# Side-chain swaps in a minibinder against a clostridial antitoxin

The target is a ribbon-helix-helix domain protein from Clostridia, the antitoxin component of a toxin-antitoxin system. The sequence used here may represent just one domain of it.

Target sequence: MRKKRRRKARGKAMKCSISTYYKILDAELYNYDDGYMQLNVDIDTKNIDLEEYVSMQKKSIADMCNVPEENVIPISRLEYETYTDE

The binding site consists of an exposed β-strand, a neighbouring helix and the loops around them. The binder is a miniprotein of 64 residues.

Starting binder sequence: PARRVATYRAVSKKGEKITFYLYQRPDGTFSAERIDEGGPPRPYEFPFSAEQIEYLRREFPKPQ

Backbone model:
Amino acid sequence: MRKKRRRKARGKAMKCSISTYYKILDAELYNYDDGYMQLNVDIDTKNIDLEEYVSMQKKSIADMCNVPEENVIPISRLEYETYTDE
Amino acid sequence: PARRVATYRAVSKKGEKITFYLYQRPDGTFSAERIDEGGPPRPYEFPFSAEQIEYLRREFPKPQ
């Protein structure tokens, strides 16, 4: 398996880290332009319902940006990196 | 001490960057900071409903 032998255990990250990416339409935060958001979360579980997770985070992000939930669109890491120069 | 449990990195179409950090206190409550690019961290009040707060408590590590 690629990369498994490369991990470092020192100061170890004891939790899984999940990254999800979103496009946000008409974000009041950015004067009604489109914007992008990366969300990194550290969790202590290996069994997460990804659909439920994304659904709840869409709600949270919509509230943060003061947009309707439908204006928060989950996107791929590639699309996020393309538009944010990541 | 409070621990960081989530990071939100927002980037506008014009390249403006805002970072939000979510922290969980030992008592299980949450706090947050907002950092505009080039500026100092500032307290931020997340507009979370009770349903969202309960979900976050389930998904983040339990207070010990």

All structures and binding outcomes described here come from computation, and none has been measured.

In the starting design, the binder's first strand and the following loop form backbone hydrogen bonds along target residues Asp34 to Asp42, while its helix lies against the target helix around Met56. Each candidate makes one swap in the binder and is compared with the reference, the best design so far, which is initially the starting design.

## Candidate 1

Glu16→Asp: keep or toss, as far as binding goes?

Either, since predicted binding is unaffected, and a tie leaves the reference in place. Binder position 16 lies on the second strand, where neither glutamate nor the shorter aspartate makes lasting contact with the target.

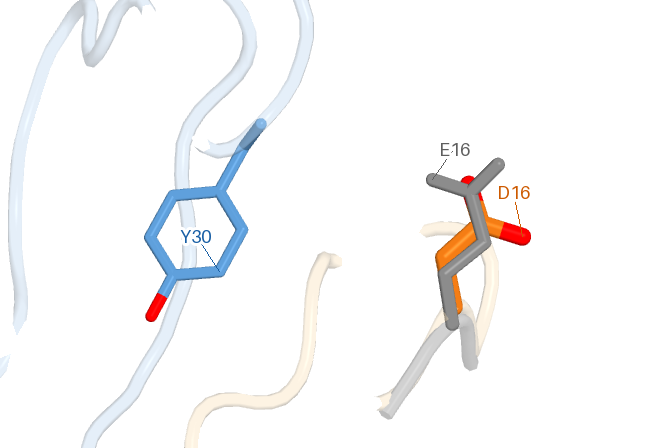
Glu16→Asp is shown with target Tyr30, with the old side chain in gray, the new one in orange and the target in blue. Dashes in these pictures mark polar contacts in a single prediction; only those that persist from model to model count as bonds in the text.

## Candidate 2

How does Phe60→Trp affect the thermodynamic favourability of binding?

It is predicted to stay about the same, so the reference stands. In the loop after the binder's helix, phenylalanine rests against target Val41. Tryptophan does likewise, and its larger ring system finds no additional partner.

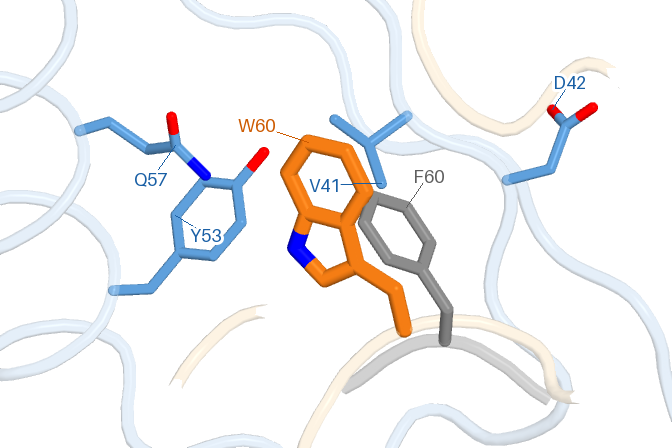
Phe60→Trp is shown with target Val41, Asp42, Tyr53 and Gln57.

## Candidate 3

Would Glu51→Asp be likely to compromise the binder's hold on the target?

Unlikely; the modelled hold is much the same, and the reference keeps glutamate. From the binder's helix, Glu51 leans on target Met56, whereas aspartate, one methylene shorter, only grazes it. That contact seems to contribute little.

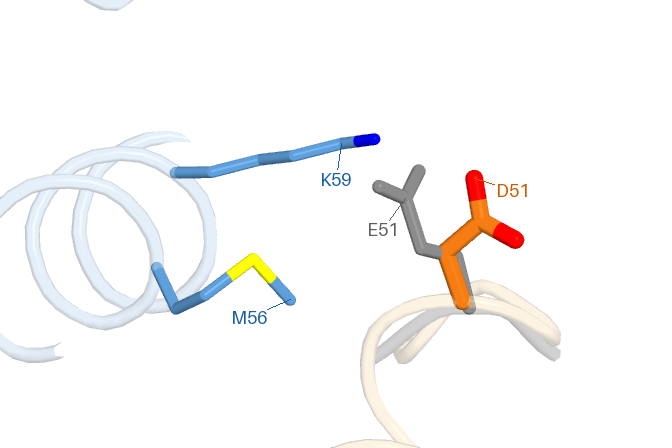
Glu51→Asp is shown with target Met56 and Lys59.

## Candidate 4

Is the binder weaker or stronger with Lys13→Asn?

Neither, by prediction, so lysine stays. This binder loop residue hydrogen-bonds to target Asp34 from backbone to backbone, which is possible with either side chain. Binder Gln52 also picks up contact with target Met56 and Lys59, to no evident benefit.

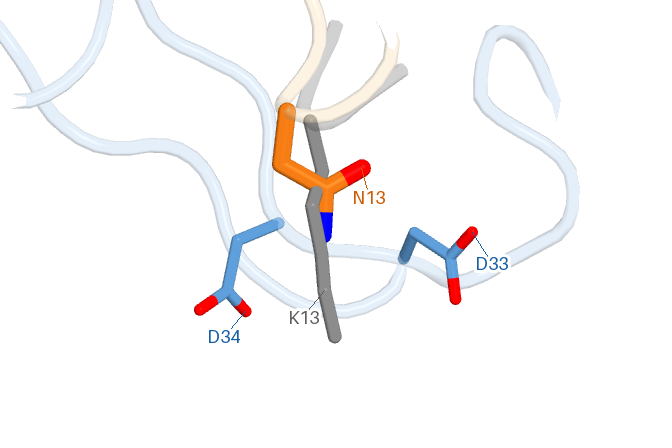
Lys13→Asn is shown with target Asp33 and Asp34.

## Candidate 5

Arg34→Tyr: keep or toss, for the sake of binding?

Toss; predicted binding becomes far worse. Arg34, on the binder's third strand, only brushes target Leu29. With tyrosine, the binder cannot be placed reliably on the target, so there are no new contacts to compare. So faint an original contact does not explain the loss; arginine may instead help maintain the binder's own structure.

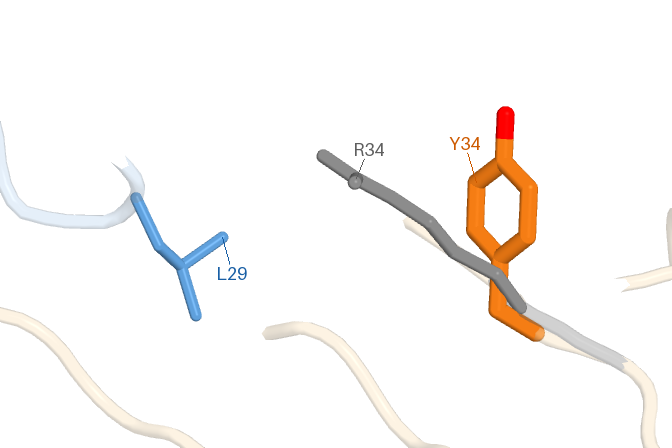
Arg34→Tyr is shown with target Leu29.

## Candidate 6

What does Glu59→Asn do to the favourability of binding?

The computed favourability hardly moves, and the reference is unchanged. Glu59, on the binder's helix, sits near another negative charge, target Glu52. Neutral asparagine removes that pairing and makes only glancing contact with target Ile43, Asp44 and Ile48. Relieving the repulsion is apparently not enough by itself.

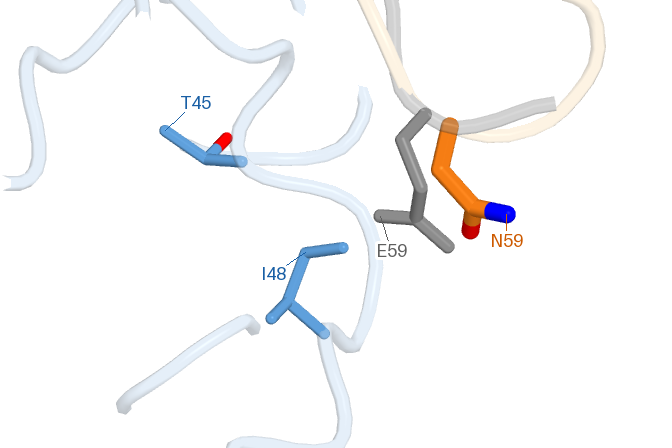
Glu59→Asn is shown with target Thr45 and Ile48.

## Candidate 7

Is Tyr55→Thr likely to loosen the binder's hold?

Probably not; the predicted hold is similar, and tyrosine stays. Its ring extends from the binder's helix across target Glu52, Tyr53 and Met56, of which threonine reaches only Met56. Binder Gln52 also loses its hydrogen bond to the backbone of target Lys59. The contacts do not explain why these losses are tolerated.

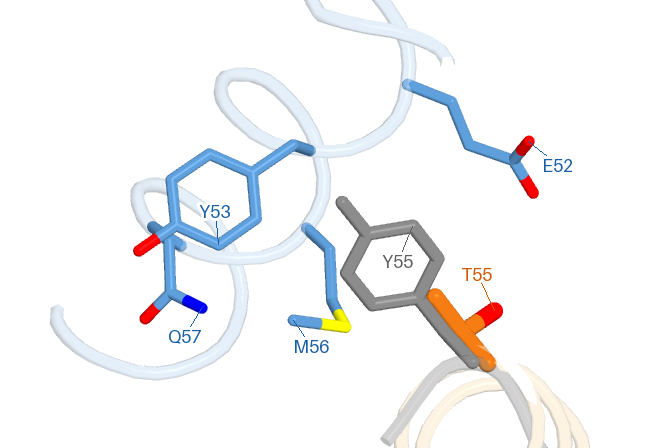
Tyr55→Thr is shown with target Glu52, Tyr53, Met56 and Gln57.

## Candidate 8

Does Thr7→Ser make a weaker or a stronger binder?

Neither, in the model, so threonine remains. Both residues pair the backbone of the binder's first strand with that of target Asn40. Serine adds a side-chain hydrogen bond to Asn40, and binder Ala6 settles against target Val41. The new bond may simply replace one to water, leaving little net gain.

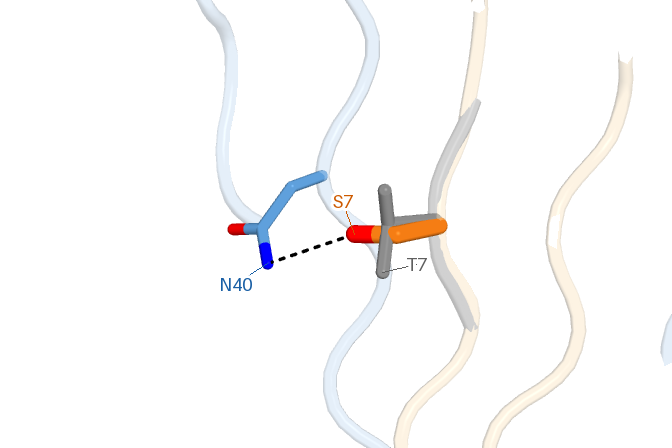
Thr7→Ser is shown with target Asn40.

## Candidate 9

Judged on binding, is Ala10→Met one to keep or toss?

Either; predicted binding is about equal, and the swap is not carried forward. Alanine, on the binder's first strand, touches target Tyr30. Methionine reaches target Ile24, Leu29, Tyr30, Met37 and Cys65, and its backbone hydrogen-bonds to Tyr30. The cost of fitting and immobilising a long, flexible side chain may offset the extra packing.

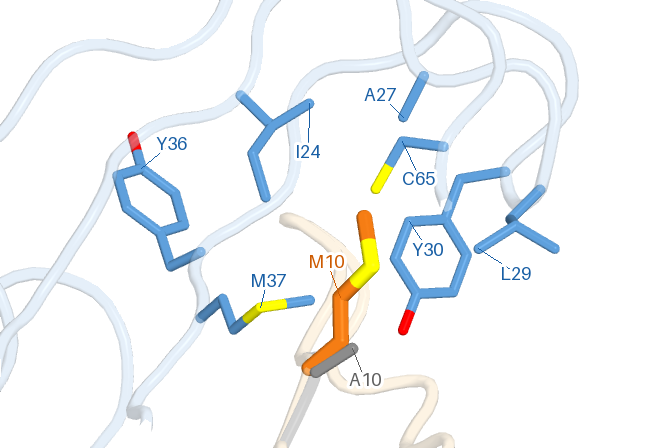
Ala10→Met is shown with target Ile24, Ala27, Leu29, Tyr30, Tyr36, Met37 and Cys65.

## Candidate 10

How is the thermodynamic favourability of binding affected by Tyr55→Met?

It is essentially unaffected in the prediction, so the reference stands. Methionine preserves the binder helix's contact with target Met56 but gives up target Glu52 and Tyr53. Also lost are binder Arg58's salt bridge to target Glu52 and binder Gln52's hydrogen bond to the backbone of target Lys59. Tyrosine, threonine and methionine all reach Met56, which may be all this position needs.

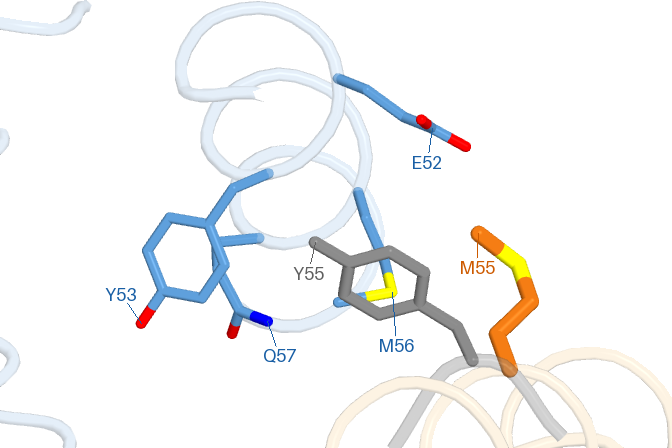
Tyr55→Met is shown with target Glu52, Tyr53, Met56 and Gln57.

## Candidate 11

Would Ala10→Ser be likely to compromise the hold on the target?

Unlikely; the hold is predicted to tighten, and this candidate becomes the reference. Serine retains alanine's packing against target Tyr30, hydrogen-bonds to it through the added hydroxyl and also touches target Met37. Methionine made broader contact from this first-strand position without benefit, which suggests that a small, well-placed polar side chain suits the spot better than hydrophobic bulk.

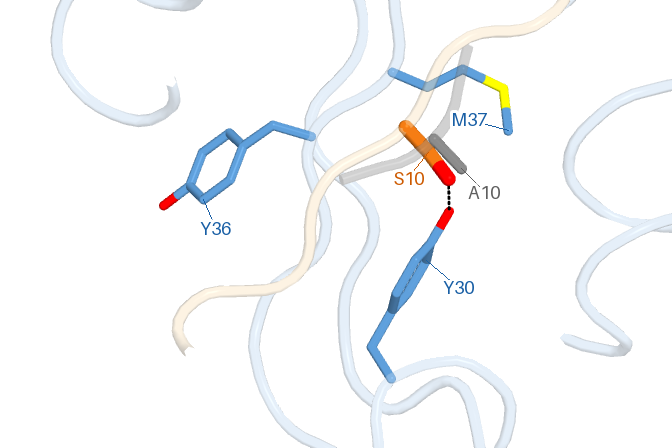
Ala10→Ser is shown with target Tyr30, Tyr36 and Met37.

## Candidate 12

Is binding weaker or stronger with Glu59→Ile?

Stronger, by prediction, so Ile59 joins Ser10 in the reference binder. In the outgoing reference, glutamate at the end of the binder's helix merely skims target Ile43, Thr45 and Ile48. Isoleucine lies against target Tyr53, and its backbone hydrogen-bonds to that of target Asp44.

Asparagine also removed the charge here, without improvement. The likelier source of the gain is therefore the branched, nonpolar side chain, which can cover part of an aromatic ring and may position the backbone for its new bond.

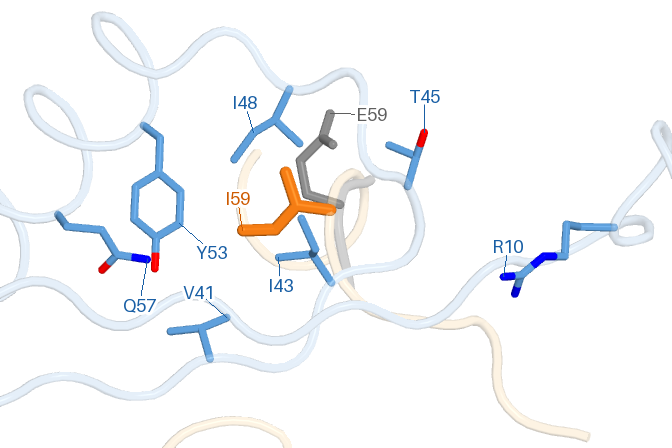
Glu59→Ile is shown with target residues including Val41, Ile43, Thr45, Ile48 and Tyr53.

## Candidate 13

Phe60→Val: keep or toss, in terms of binding?

Keep; predicted binding improves, and the reference binder now carries Ser10, Ile59 and Val60. Phenylalanine in this loop presses on target Val41, while valine only grazes target Val41, Asp42 and Asp44. Elsewhere, binder Ala6 gains contact with target Val41 and binder Lys14 with target Asp33, although binder Arg3 comes near the like charge of target Lys15.

Valine's own contacts do not explain the gain. Removing a bulky ring may let the paired strands settle together more comfortably.

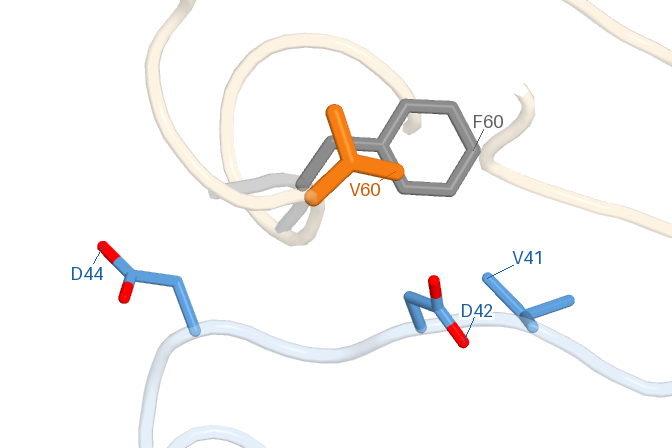
Phe60→Val is shown with target Val41, Asp42 and Asp44.

## Candidate 14

How does the favourability of binding respond to Arg9→Ser?

It is computed to stay level, so arginine is retained. Either residue on the binder's first strand makes the same main-chain hydrogen bond with target Gln38, suggesting that the long, charged side chain is dispensable. A contact that binder Ile59 makes with target Ile43 in the current reference disappears without apparent cost.

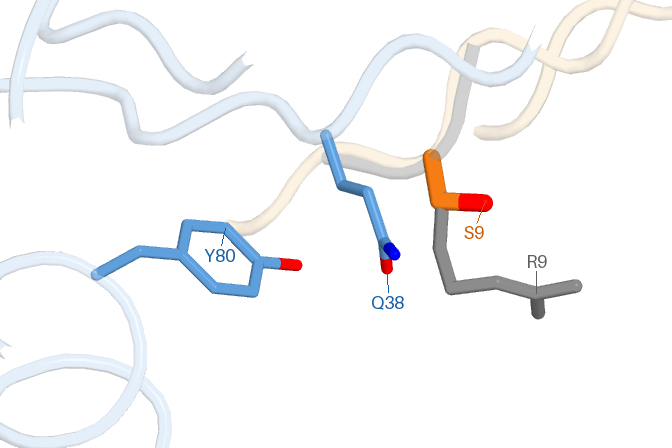
Arg9→Ser is shown with target Gln38 and Tyr80.

## Candidate 15

Is Val60→Leu likely to undermine the binder's hold?

Unlikely; the hold is expected to stay the same, and valine remains. Both side chains sit lightly beside target Val41, Asp42 and Asp44. Binder Tyr44 gains a hydrogen bond to the backbone of target Met64, but the result is still a tie. This loop position seems to accept either aliphatic residue.

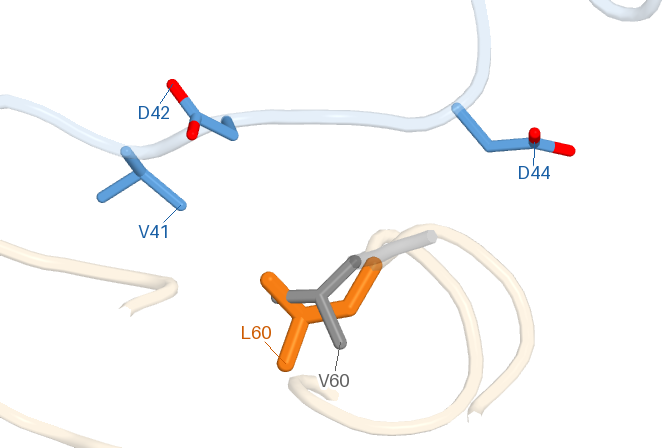
Val60→Leu is shown with target Val41, Asp42 and Asp44.

## Candidate 16

Weaker or stronger: the binder with Arg9→Lys?

Neither, as modelled, so the reference is unchanged. Lysine preserves the positive charge and the backbone pairing with target Gln38, while binder Ile59 again loses touch with target Ile43. Arginine, lysine and serine fare alike, so this strand position probably contributes mainly through its backbone.

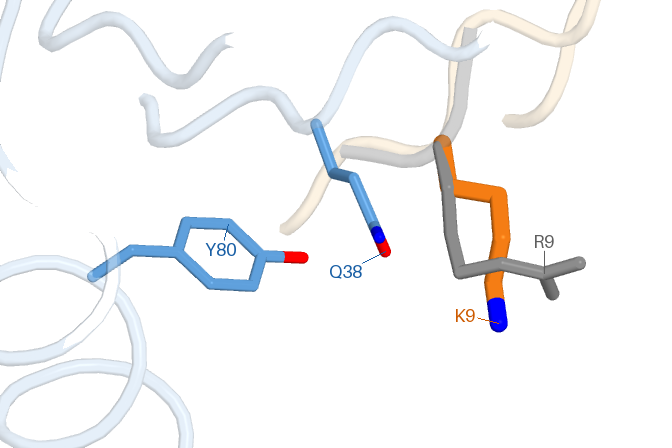
Arg9→Lys is shown with target Gln38 and Tyr80.

## Candidate 17

Arg3→Lys: keep or toss, where binding is concerned?

Either; predicted binding is unaffected, and arginine stays. Near the start of the binder's first strand, arginine lies close to the positive charge of target Lys15, whereas lysine has no persistent target contact. Binder Lys14 also loses its packing against target Asp33. The two changes may cancel, or both may be too small to matter.

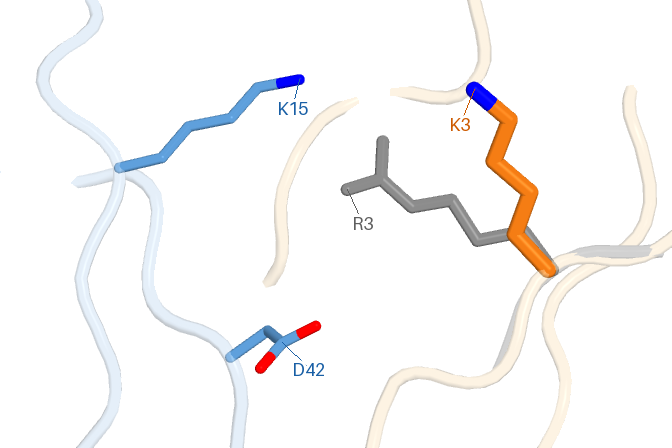
Arg3→Lys is shown with target Lys15 and Asp42.

## The best design and what this target wants

The best design is candidate 13, which carries Ala10→Ser + Glu59→Ile + Phe60→Val. It is predicted to bind far better than the starting design, and its interface is modelled with confidence.

Final binder sequence: PARRVATYRSVSKKGEKITFYLYQRPDGTFSAERIDEGGPPRPYEFPFSAEQIEYLRRIVPKPQ

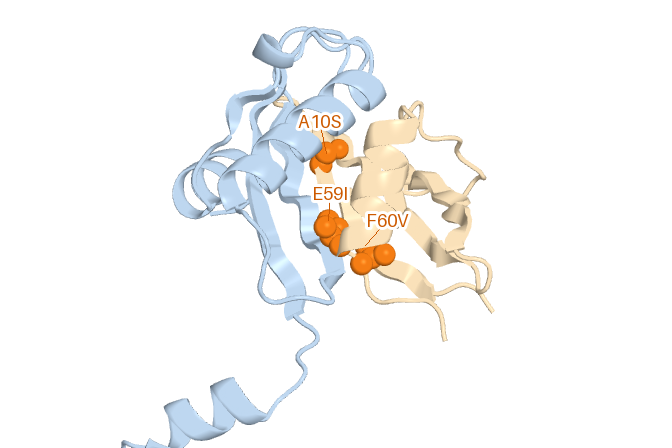
The whole final complex is shown with the target in pale blue, the binder in pale orange and the side chains that differ from the start as orange spheres.

The predictions favour a binder built on strand pairing, with the backbones of its residues 5, 7, 9, 11 and 13 bonded to target Asp42, Asn40, Gln38, Tyr36 and Asp34 respectively. Beside this seam, binder Tyr8, Ile18, Phe20, Phe46, Pro47 and Phe48 cover a nonpolar surface that includes target Leu29, Met37, Leu39 and Met64. Binder Lys14 forms a salt bridge with target Asp33, and binder Gln52 hydrogen-bonds to target Asp63. None of these packing or polar side chains is varied here, so their importance is inferred from contacts alone.

The clearest predicted preferences are for a small hydrogen-bonding side chain at binder position 10, facing target Tyr30; a branched nonpolar one at 59, against target Ile43 and Tyr53; and a modest aliphatic one in place of an aromatic ring at 60. Binder positions 3, 7, 9, 13, 16, 51 and 55 tolerate the alternatives tried. The predictions favour keeping arginine and avoiding tyrosine at binder position 34, and they give no reason to add bulk at 10 or 60 merely to cover more of the target.